# A nanobody interface with a bacterial carboxymuconolactone decarboxylase family protein

The starting design was a 117-residue nanobody (VHH) set against a bacterial protein of the carboxymuconolactone decarboxylase family. All structures and shifts in binding described here were computed, and none was measured. Residues are numbered sequentially along each chain, not by an antibody scheme.

Target sequence: MEKKITETKRLLHYTDKSIKEIAVVAALTAMGTATPQLKVHINAALNVGLTPEEISEIMILMSLYAGFPASLNGTFALKEVLEQRGSKK

Starting design: QVQLQESGGGLVQPGGSLRLSCAASGFTFRNADLRWYRQAPGEEREFVAFIDKSSTWINYADSVKGRFTISRDNGKNTLYLQMNSLKPEDTAVYFCVAQLTRLTLSWGQGTQVTVSS

Predicted starting complex, target first:
Amino acid sequence: MEKKITETKRLLHYTDKSIKEIAVVAALTAMGTATPQLKVHINAALNVGLTPEEISEIMILMSLYAGFPASLNGTFALKEVLEQRGSKK
Amino acid sequence: QVQLQESGGGLVQPGGSLRLSCAASGFTFRNADLRWYRQAPGEEREFVAFIDKSSTWINYADSVKGRFTISRDNGKNTLYLQMNSLKPEDTAVYFCVAQLTRLTLSWGQGTQVTVSS
Repeated sequence: MEKKITETKRLLHYTDKSIKEIAVVAALTAMGTATPQLKVHINAALNVGLTPEEISEIMILMSLYAGFPASLNGTFALKEVLEQRGSKK
Repeated sequence: QVQLQESGGGLVQPGGSLRLSCAASGFTFRNADLRWYRQAPGEEREFVAFIDKSSTWINYADSVKGRFTISRDNGKNTLYLQMNSLKPEDTAVYFCVAQLTRLTLSWGQGTQVTVSS
């Protein structure tokens, strides 16, 4: 019992803040109408420890549930945020 | 069996510096993305820094950016965190974290950092 609980915590490294950011990024990507807010929350997701690969997985998921154009717009927003963070230091 | 052992923590005055190390074994270190997290008493764990397997993409929480530097030495299977300009708010247990698979992270036991007058 205790070992199984410990293994579950290792598999689930996400904090409450990171889980909320996953949900917000997914919702804003699916809506497709608030790209500046999407970029704000992509930044927030990175700041709480989500990786570009994890955020890309959200965008891939959106191709199934929100369609390819929404997924593509979200992917471009991610690229722009990563470029801005790389150029800052 | 995967092992991550942090070291280098301690008591330091505000404005001081510490260098944390994390010795790793039991997995292919050079293929793993690596992170530092920290946890203050009564709070949830907080992201500090990330370095990918090739050391080409590095990310910091806004609260530590410009003061902390993450690095890795694949020859020594060791992850580092150089902490400069330390503040009382940096007081926490610092954890080394290795990404073993897409879904699986391994966490170290942590090393205490205390920043106090």

The binder sat on the target mainly through CDR2 and the adjoining framework. In CDR2, W57 lay against the target's L46, P52 and L82, F50 rested on its T51, and N59 hydrogen-bonded to its L46 backbone and R85. The framework residues F47, D62 and E44 met the target's V48 and G49, N47, and D16, respectively. From CDR3, L105 reached the target's H13.

Each round changed the binder and compared the result with the reference, meaning the best design up to that point.

## CDR2 and the loops beside it

Round 1 combined N59->F with L105->N, replacing the hydrogen-bonding partner of the target's L46 and R85 and the leucine on its H13. The pair was expected to lower affinity. No reliable pose emerged. Phenylalanine cannot make the hydrogen bonds of an amide, which may have mattered, but the two changes could not be separated.

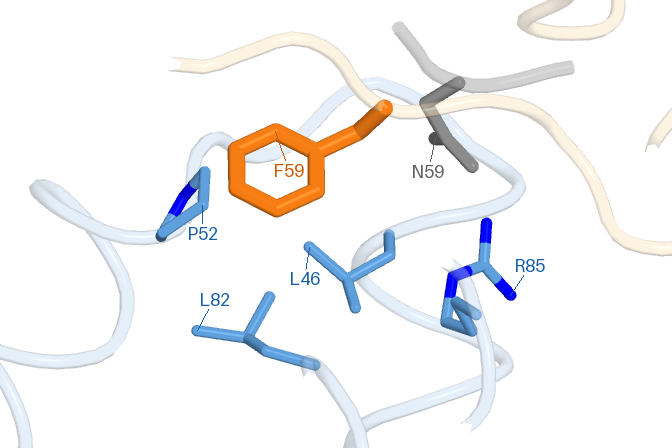
N59->F near the target's L46, P52, L82 and R85, with the old side chain gray, the new one orange and target residues blue. The close-ups each come from a single predicted structure, whose polar contacts are dashed; only those that persist from model to model count as bonds in the text.

Round 2 made W57->T, at the tryptophan covering the target's L46, P52 and L82. The predicted call was that binding went down, and the complex could not be modelled with confidence. A small, polar threonine probably left too much of this hydrophobic patch uncovered.

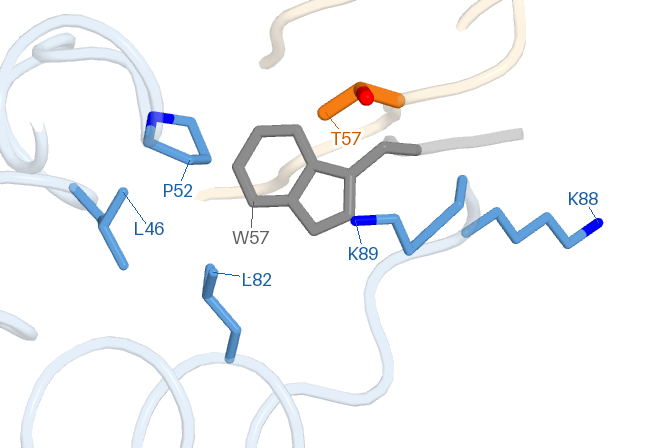
W57->T with the target's L46, P52, L82, K88 and K89.

Round 3 paired N59->Y with L103->V. The asparagine had bonded to the target's L46 and R85, while the CDR3 leucine had only grazed its L11. Association was predicted to be disfavored relative to the reference, and the pose was uncertain. Position 59 was the likelier cause, since it had more contact to lose.

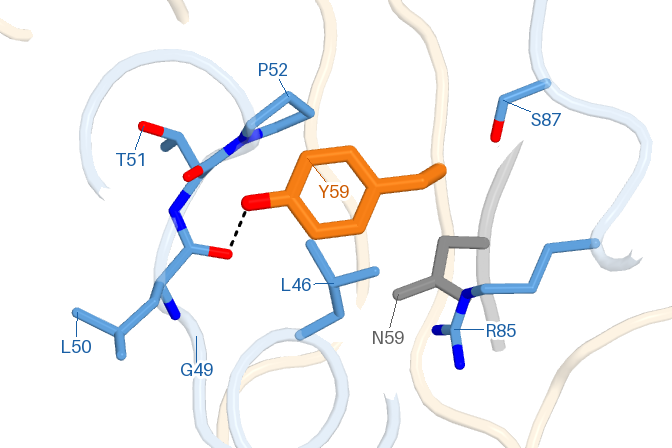
N59->Y among the target's L46, G49, L50, T51, P52, R85 and S87.

Round 4 introduced R35->K and N59->M. In CDR1, R35 had lightly brushed the target's G49, T51 and E54, and N59 held its bonds to L46 and R85. For modelled binding, the combination was harmful, leaving no dependable pose. Lysine kept the positive charge, whereas methionine gave up the polar amide, a plausible but unisolated cause.

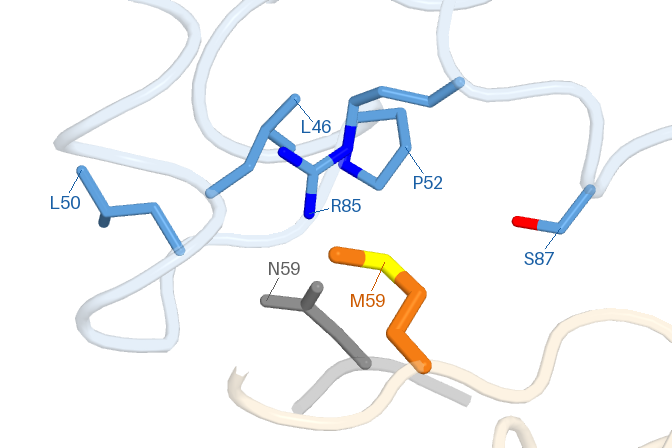
N59->M with the target's L46, L50, P52, R85 and S87.

Round 5 tried L105->P, at the CDR3 contact with the target's H13. This variant was predicted to bind about as tightly as the reference and was not kept. Proline lay against both L12 and H13 of the target, so a compact ring could apparently stand in for leucine.

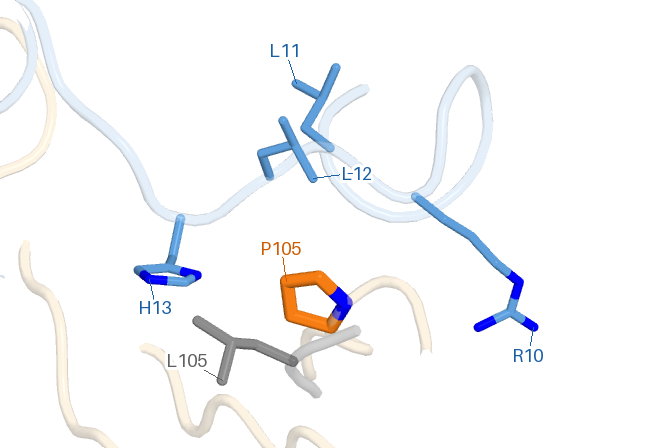
L105->P beside the target's R10, L11, L12 and H13.

Round 6 joined R35->Y to N59->R, again altering the light contact around the target's T51 and the hydrogen bonds to its L46 and R85. The changes were expected to reduce affinity. Without a trustworthy pose, the round could not show whether the ring, the relocated positive charge or both were responsible.

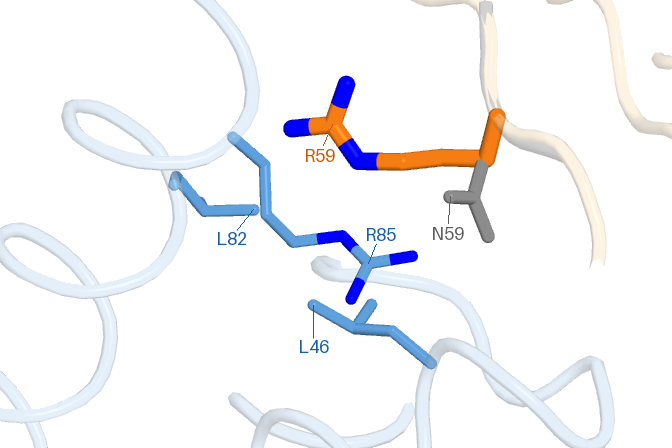
N59->R laid onto the earlier design's pose, with the target's L46, L82 and R85.

Round 7 made N59->R alone, so only the amide facing the target's L46 and R85 was replaced. The computed call was that binding fell, once more without a settled pose. This change was therefore sufficient for a loss, perhaps because it put a long, positive side chain next to the target's own arginine.

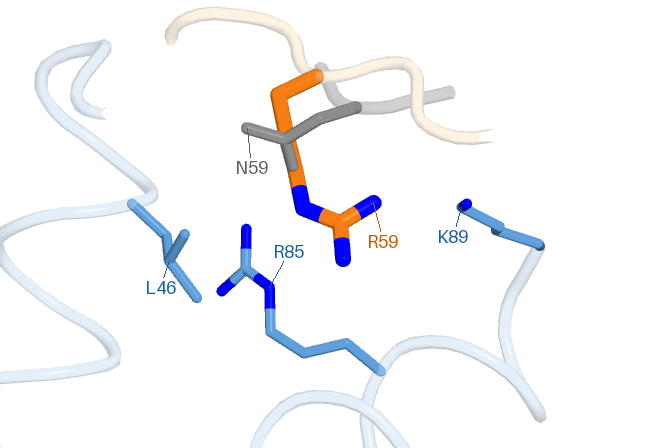
N59->R with the target's L46, R85 and K89.

## The rim of the interface

Round 8 made D52->N at a CDR2 residue that had no lasting contact with the target. The predicted association was favored over the reference, and the variant took its place. Asparagine made no lasting contact either, so contacts did not explain the gain. Removing a negative charge may have suited a target face carrying E53, E54 and E57, but this remained conjecture.

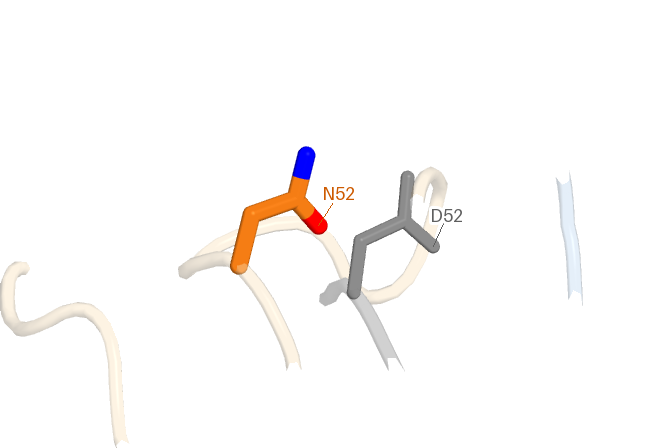
D52->N, with no target residue close enough to be drawn.

Round 9 tested S55->E, another CDR2 position without a steady partner. For predicted binding, the change was inconsequential, and it was dropped. The glutamate just reached the target's K89, at the end of the chain, probably too fleetingly for the opposite charges to help.

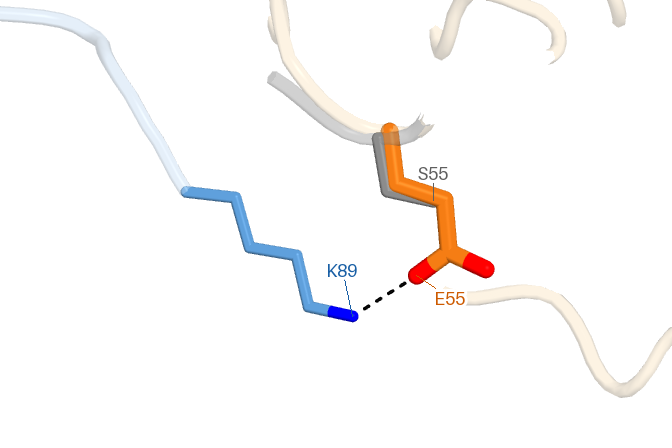
S55->E and the target's K89.

Round 10 made L100->F in CDR3, where the leucine had not consistently touched the target. The variant was predicted to bind more tightly and became the reference, now carrying N52 and F100. Phenylalanine also lacked a steady target contact. It may have supported the shape of the loop, although the contacts offered no explanation.

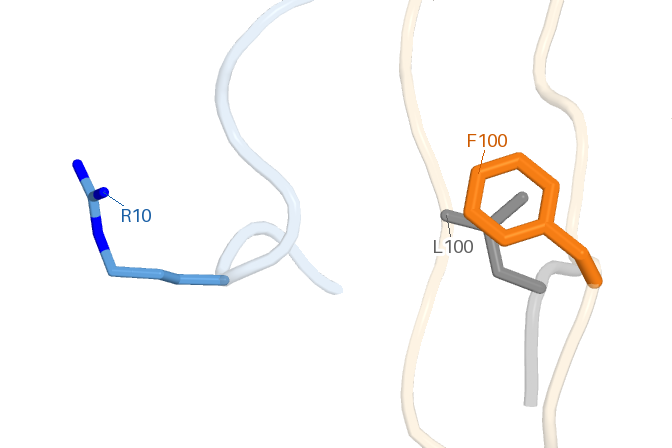
L100->F with the target's R10.

## Around the target's H13

Round 11 made L105->R. In the current reference, this leucine rested on the target's L12 and H13. The change was expected to lower affinity sharply. Arginine stayed against H13, hydrogen-bonded to its backbone and formed a salt bridge with the target's E54, but the pose shifted. The binder's R35 lost its packing on H13, and Y37 lost both packing and its bond to that residue's backbone. The attractive new salt bridge seemingly cost more than it returned.

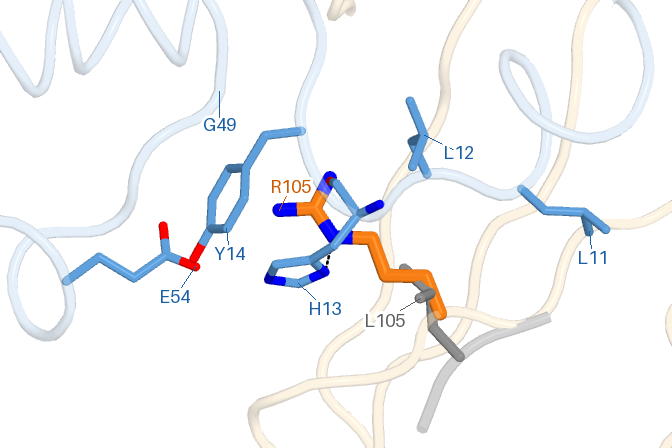
L105->R with the target's L11, L12, H13, Y14, G49 and E54.

Round 12 tried R35->F, at an arginine that now hydrogen-bonded to the target's H13 and lay against it. The predicted call was that binding went far down. Phenylalanine touched the target's H13 and T51, while the binder's W57 gained contact with G86 and its R102 with E57. The added packing apparently could not replace the hydrogen bond or the positive charge near the target's E54.

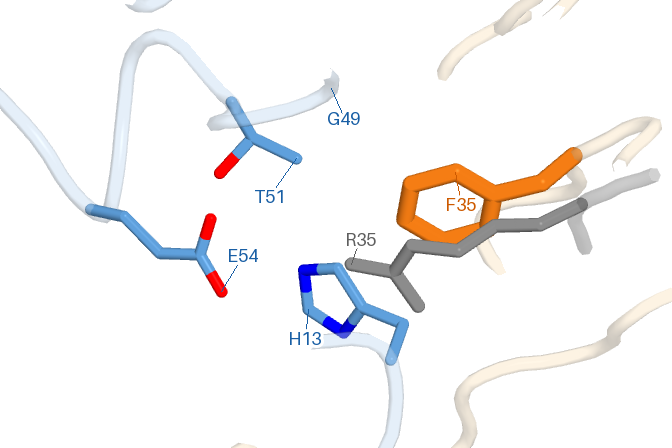
R35->F with the target's H13, G49, T51 and E54.

## The CDR2 face and CDR3

Round 13 returned to N59->Y, this time alone, with the asparagine still bonded to the target's L46 and R85. Association was predicted to be strongly disfavored relative to the reference, and no credible pose was found. Tyrosine was thus damaging without the accompanying change of round 3. Its hydroxyl can hydrogen-bond, but the rigid ring probably did not fit where the amide had.

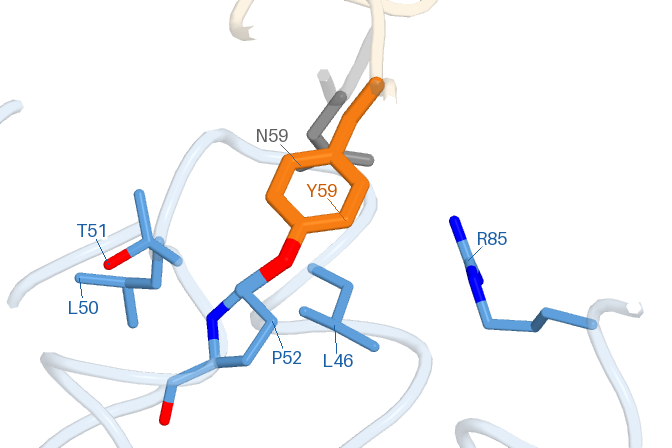
N59->Y with the target's L46, L50, T51, P52 and R85.

Round 14 combined N59->Q with L105->S, at the residues facing the target's L46 and R85 and its L12 and H13, respectively. For predicted binding, the pair was beneficial, and both changes entered the reference. Glutamine gave up R85 but hydrogen-bonded to the target's backbone at L46 and L50, and it packed on L46, which the binder's W57 no longer did. Serine hydrogen-bonded to the target's H13 and paired backbone to backbone with its L11. The binder's V2 also gained a backbone hydrogen bond to the target's T8.

Neither change could be credited alone. Still, unlike the other replacements at 59, glutamine preserved the amide, and a small residue at 105 may have let the two backbones approach.

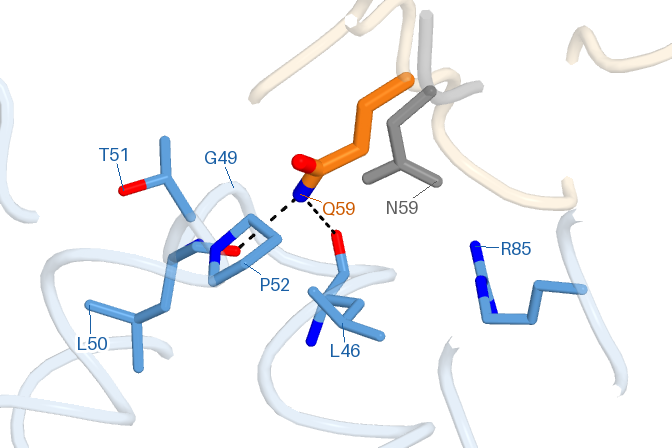
N59->Q with the target's L46, G49, L50, T51, P52 and R85.

Round 15 made F50->I and S105->N. The phenylalanine had rested on the target's T51, and the serine had bonded to its L11 and H13. This variant was predicted to bind far less tightly than the reference and had no reliable pose. Losing the flat ring or enlarging residue 105 could each have contributed; asparagine at 105 was never tested alone.

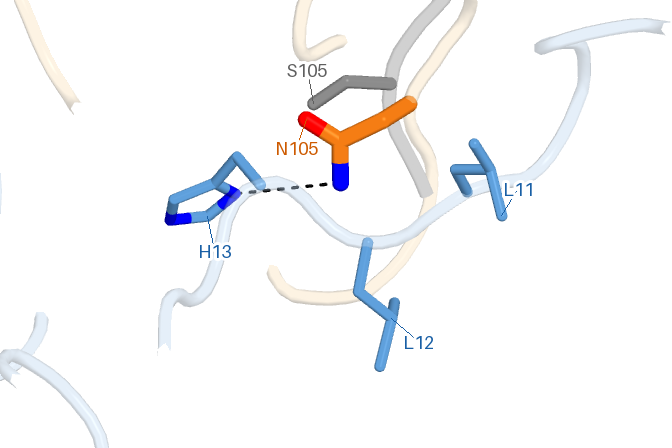
S105->N beside the target's L11, L12 and H13.

Round 16 paired R102->M with S105->Y. The arginine had formed a salt bridge with the target's E57, and the serine held the bonds to its L11 and H13. The changes were expected to weaken affinity greatly. Methionine found no steady partner. Tyrosine lay on L11 and H13 and hydrogen-bonded to H13, but the backbone pairing with L11 disappeared and the pose moved. The binder's V2 lost its bond to the target's T8, and W107 lost its backbone pairing with K9 and its packing on L11. Bulk at 105 may have pried the chains apart, although the missing salt bridge could also have been responsible.

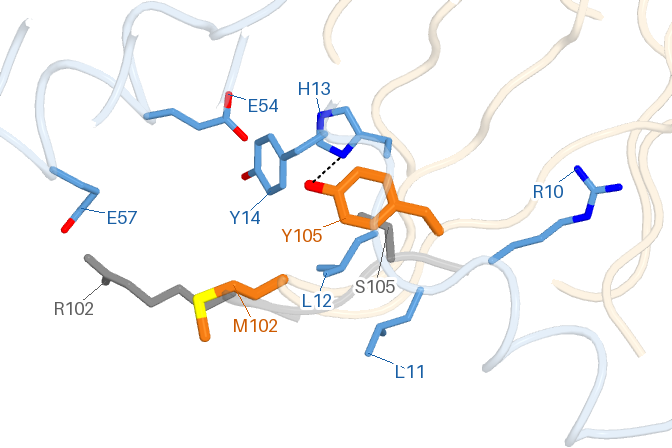
S105->Y and R102->M with the target's R10, L11, L12, H13, Y14, E54 and E57.

Round 17 made W57->L, where the tryptophan now spanned the target's P52 and L82. The computed call was that binding dropped steeply. Leucine reached only P52, and the binder's Q59 exchanged its bonds to the L46 and L50 backbone for one to the target's R85. New hydrogen bonds from the binder's Y60 backbone to R85 and from D62 to the target's N47 did not compensate. Taken with round 2, this suggested that the site needed the breadth of the indole ring as well as hydrophobicity.

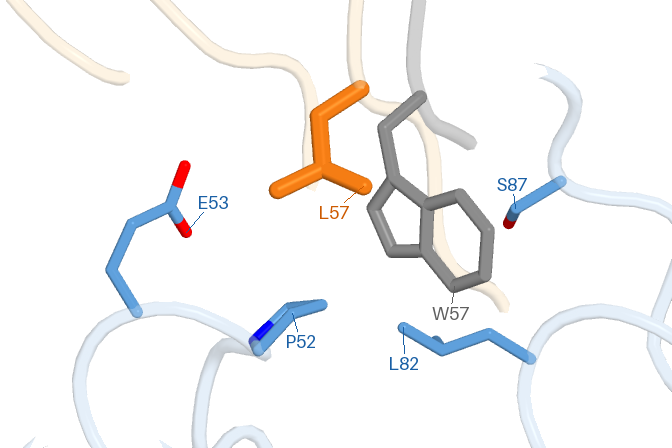
W57->L with the target's P52, E53, L82 and S87.

## CDR3 and the target's N-terminal segment

Round 18 tested L103->F, at a leucine that only skimmed the target's L12. The predicted association was on par with the reference, which stayed unchanged. Phenylalanine made the same marginal contact, so the extra ring presumably had little target surface to bury.

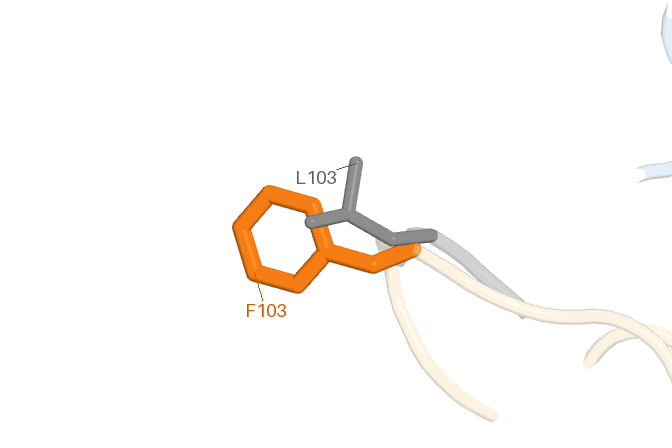
L103->F, with no target residue near enough to be drawn.

Round 19 combined S105->T with S106->D. S105 had bonded to the target's L11 and H13, while S106 had only brushed its K9 and R10. For modelled binding, the pair was beneficial and became the reference. Threonine kept the backbone pairing with L11, added a hydrogen bond to that backbone, and packed on H13 instead of bonding to it. Aspartate formed a salt bridge with the target's R10 and both touched and hydrogen-bonded to its T8. The binder's T104 settled against R10, and V2 traded its bond to T8 for packing. A compact, strand-favoring residue beside a complementary charge plausibly secured this segment, though their separate shares were unknown.

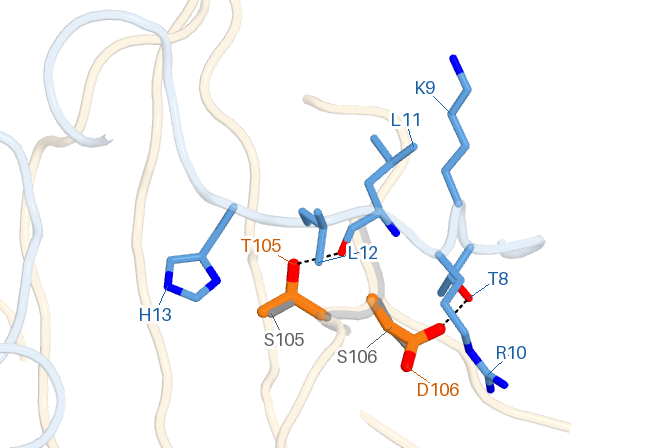
S105->T and S106->D with the target's T8, K9, R10, L11, L12 and H13.

## What the target asks of a binder

The best design overall carried D52->N, N59->Q, L100->F, L105->T and S106->D. It was predicted to bind far better than the starting design, with a confidently modelled interface.

Final design: QVQLQESGGGLVQPGGSLRLSCAASGFTFRNADLRWYRQAPGEEREFVAFINKSSTWIQYADSVKGRFTISRDNGKNTLYLQMNSLKPEDTAVYFCVAQFTRLTTDWGQGTQVTVSS

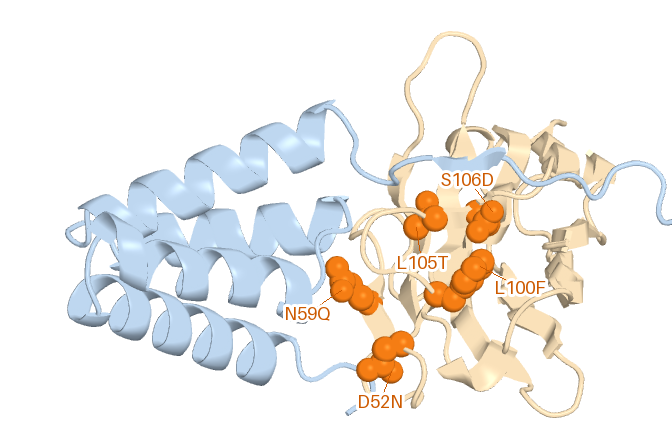
The whole final complex, with the target pale blue, the binder pale orange and the side chains that differ from the start as orange spheres.

On the CDR2 face, the predictions favored tryptophan at binder position 57, over the target's P52 and L82, and an amide at 59, able to bond to the exposed backbone around its L46. Smaller residues at 57 and aromatic, nonpolar or positive ones at 59 fared poorly. F50 was retained on the target's T51, though it was never changed alone.

Around the target's H13, they favored arginine at 35, supported by Y37, and a modest side chain at 105. Threonine or serine there accompanied backbone pairing with the target's L11, which W107 extended to K9. The best design also placed aspartate at 106 against the target's R10 and arginine at 102 against its E57, although neither was tested in isolation. N52 and F100 were favored for reasons the contacts did not reveal, while the single changes at 55 and 103 made little difference.

Above all, the predictions argued against bulk at 105 and against gaining a salt bridge or extra packing at the expense of the bonds already holding the target's H13 and its backbone.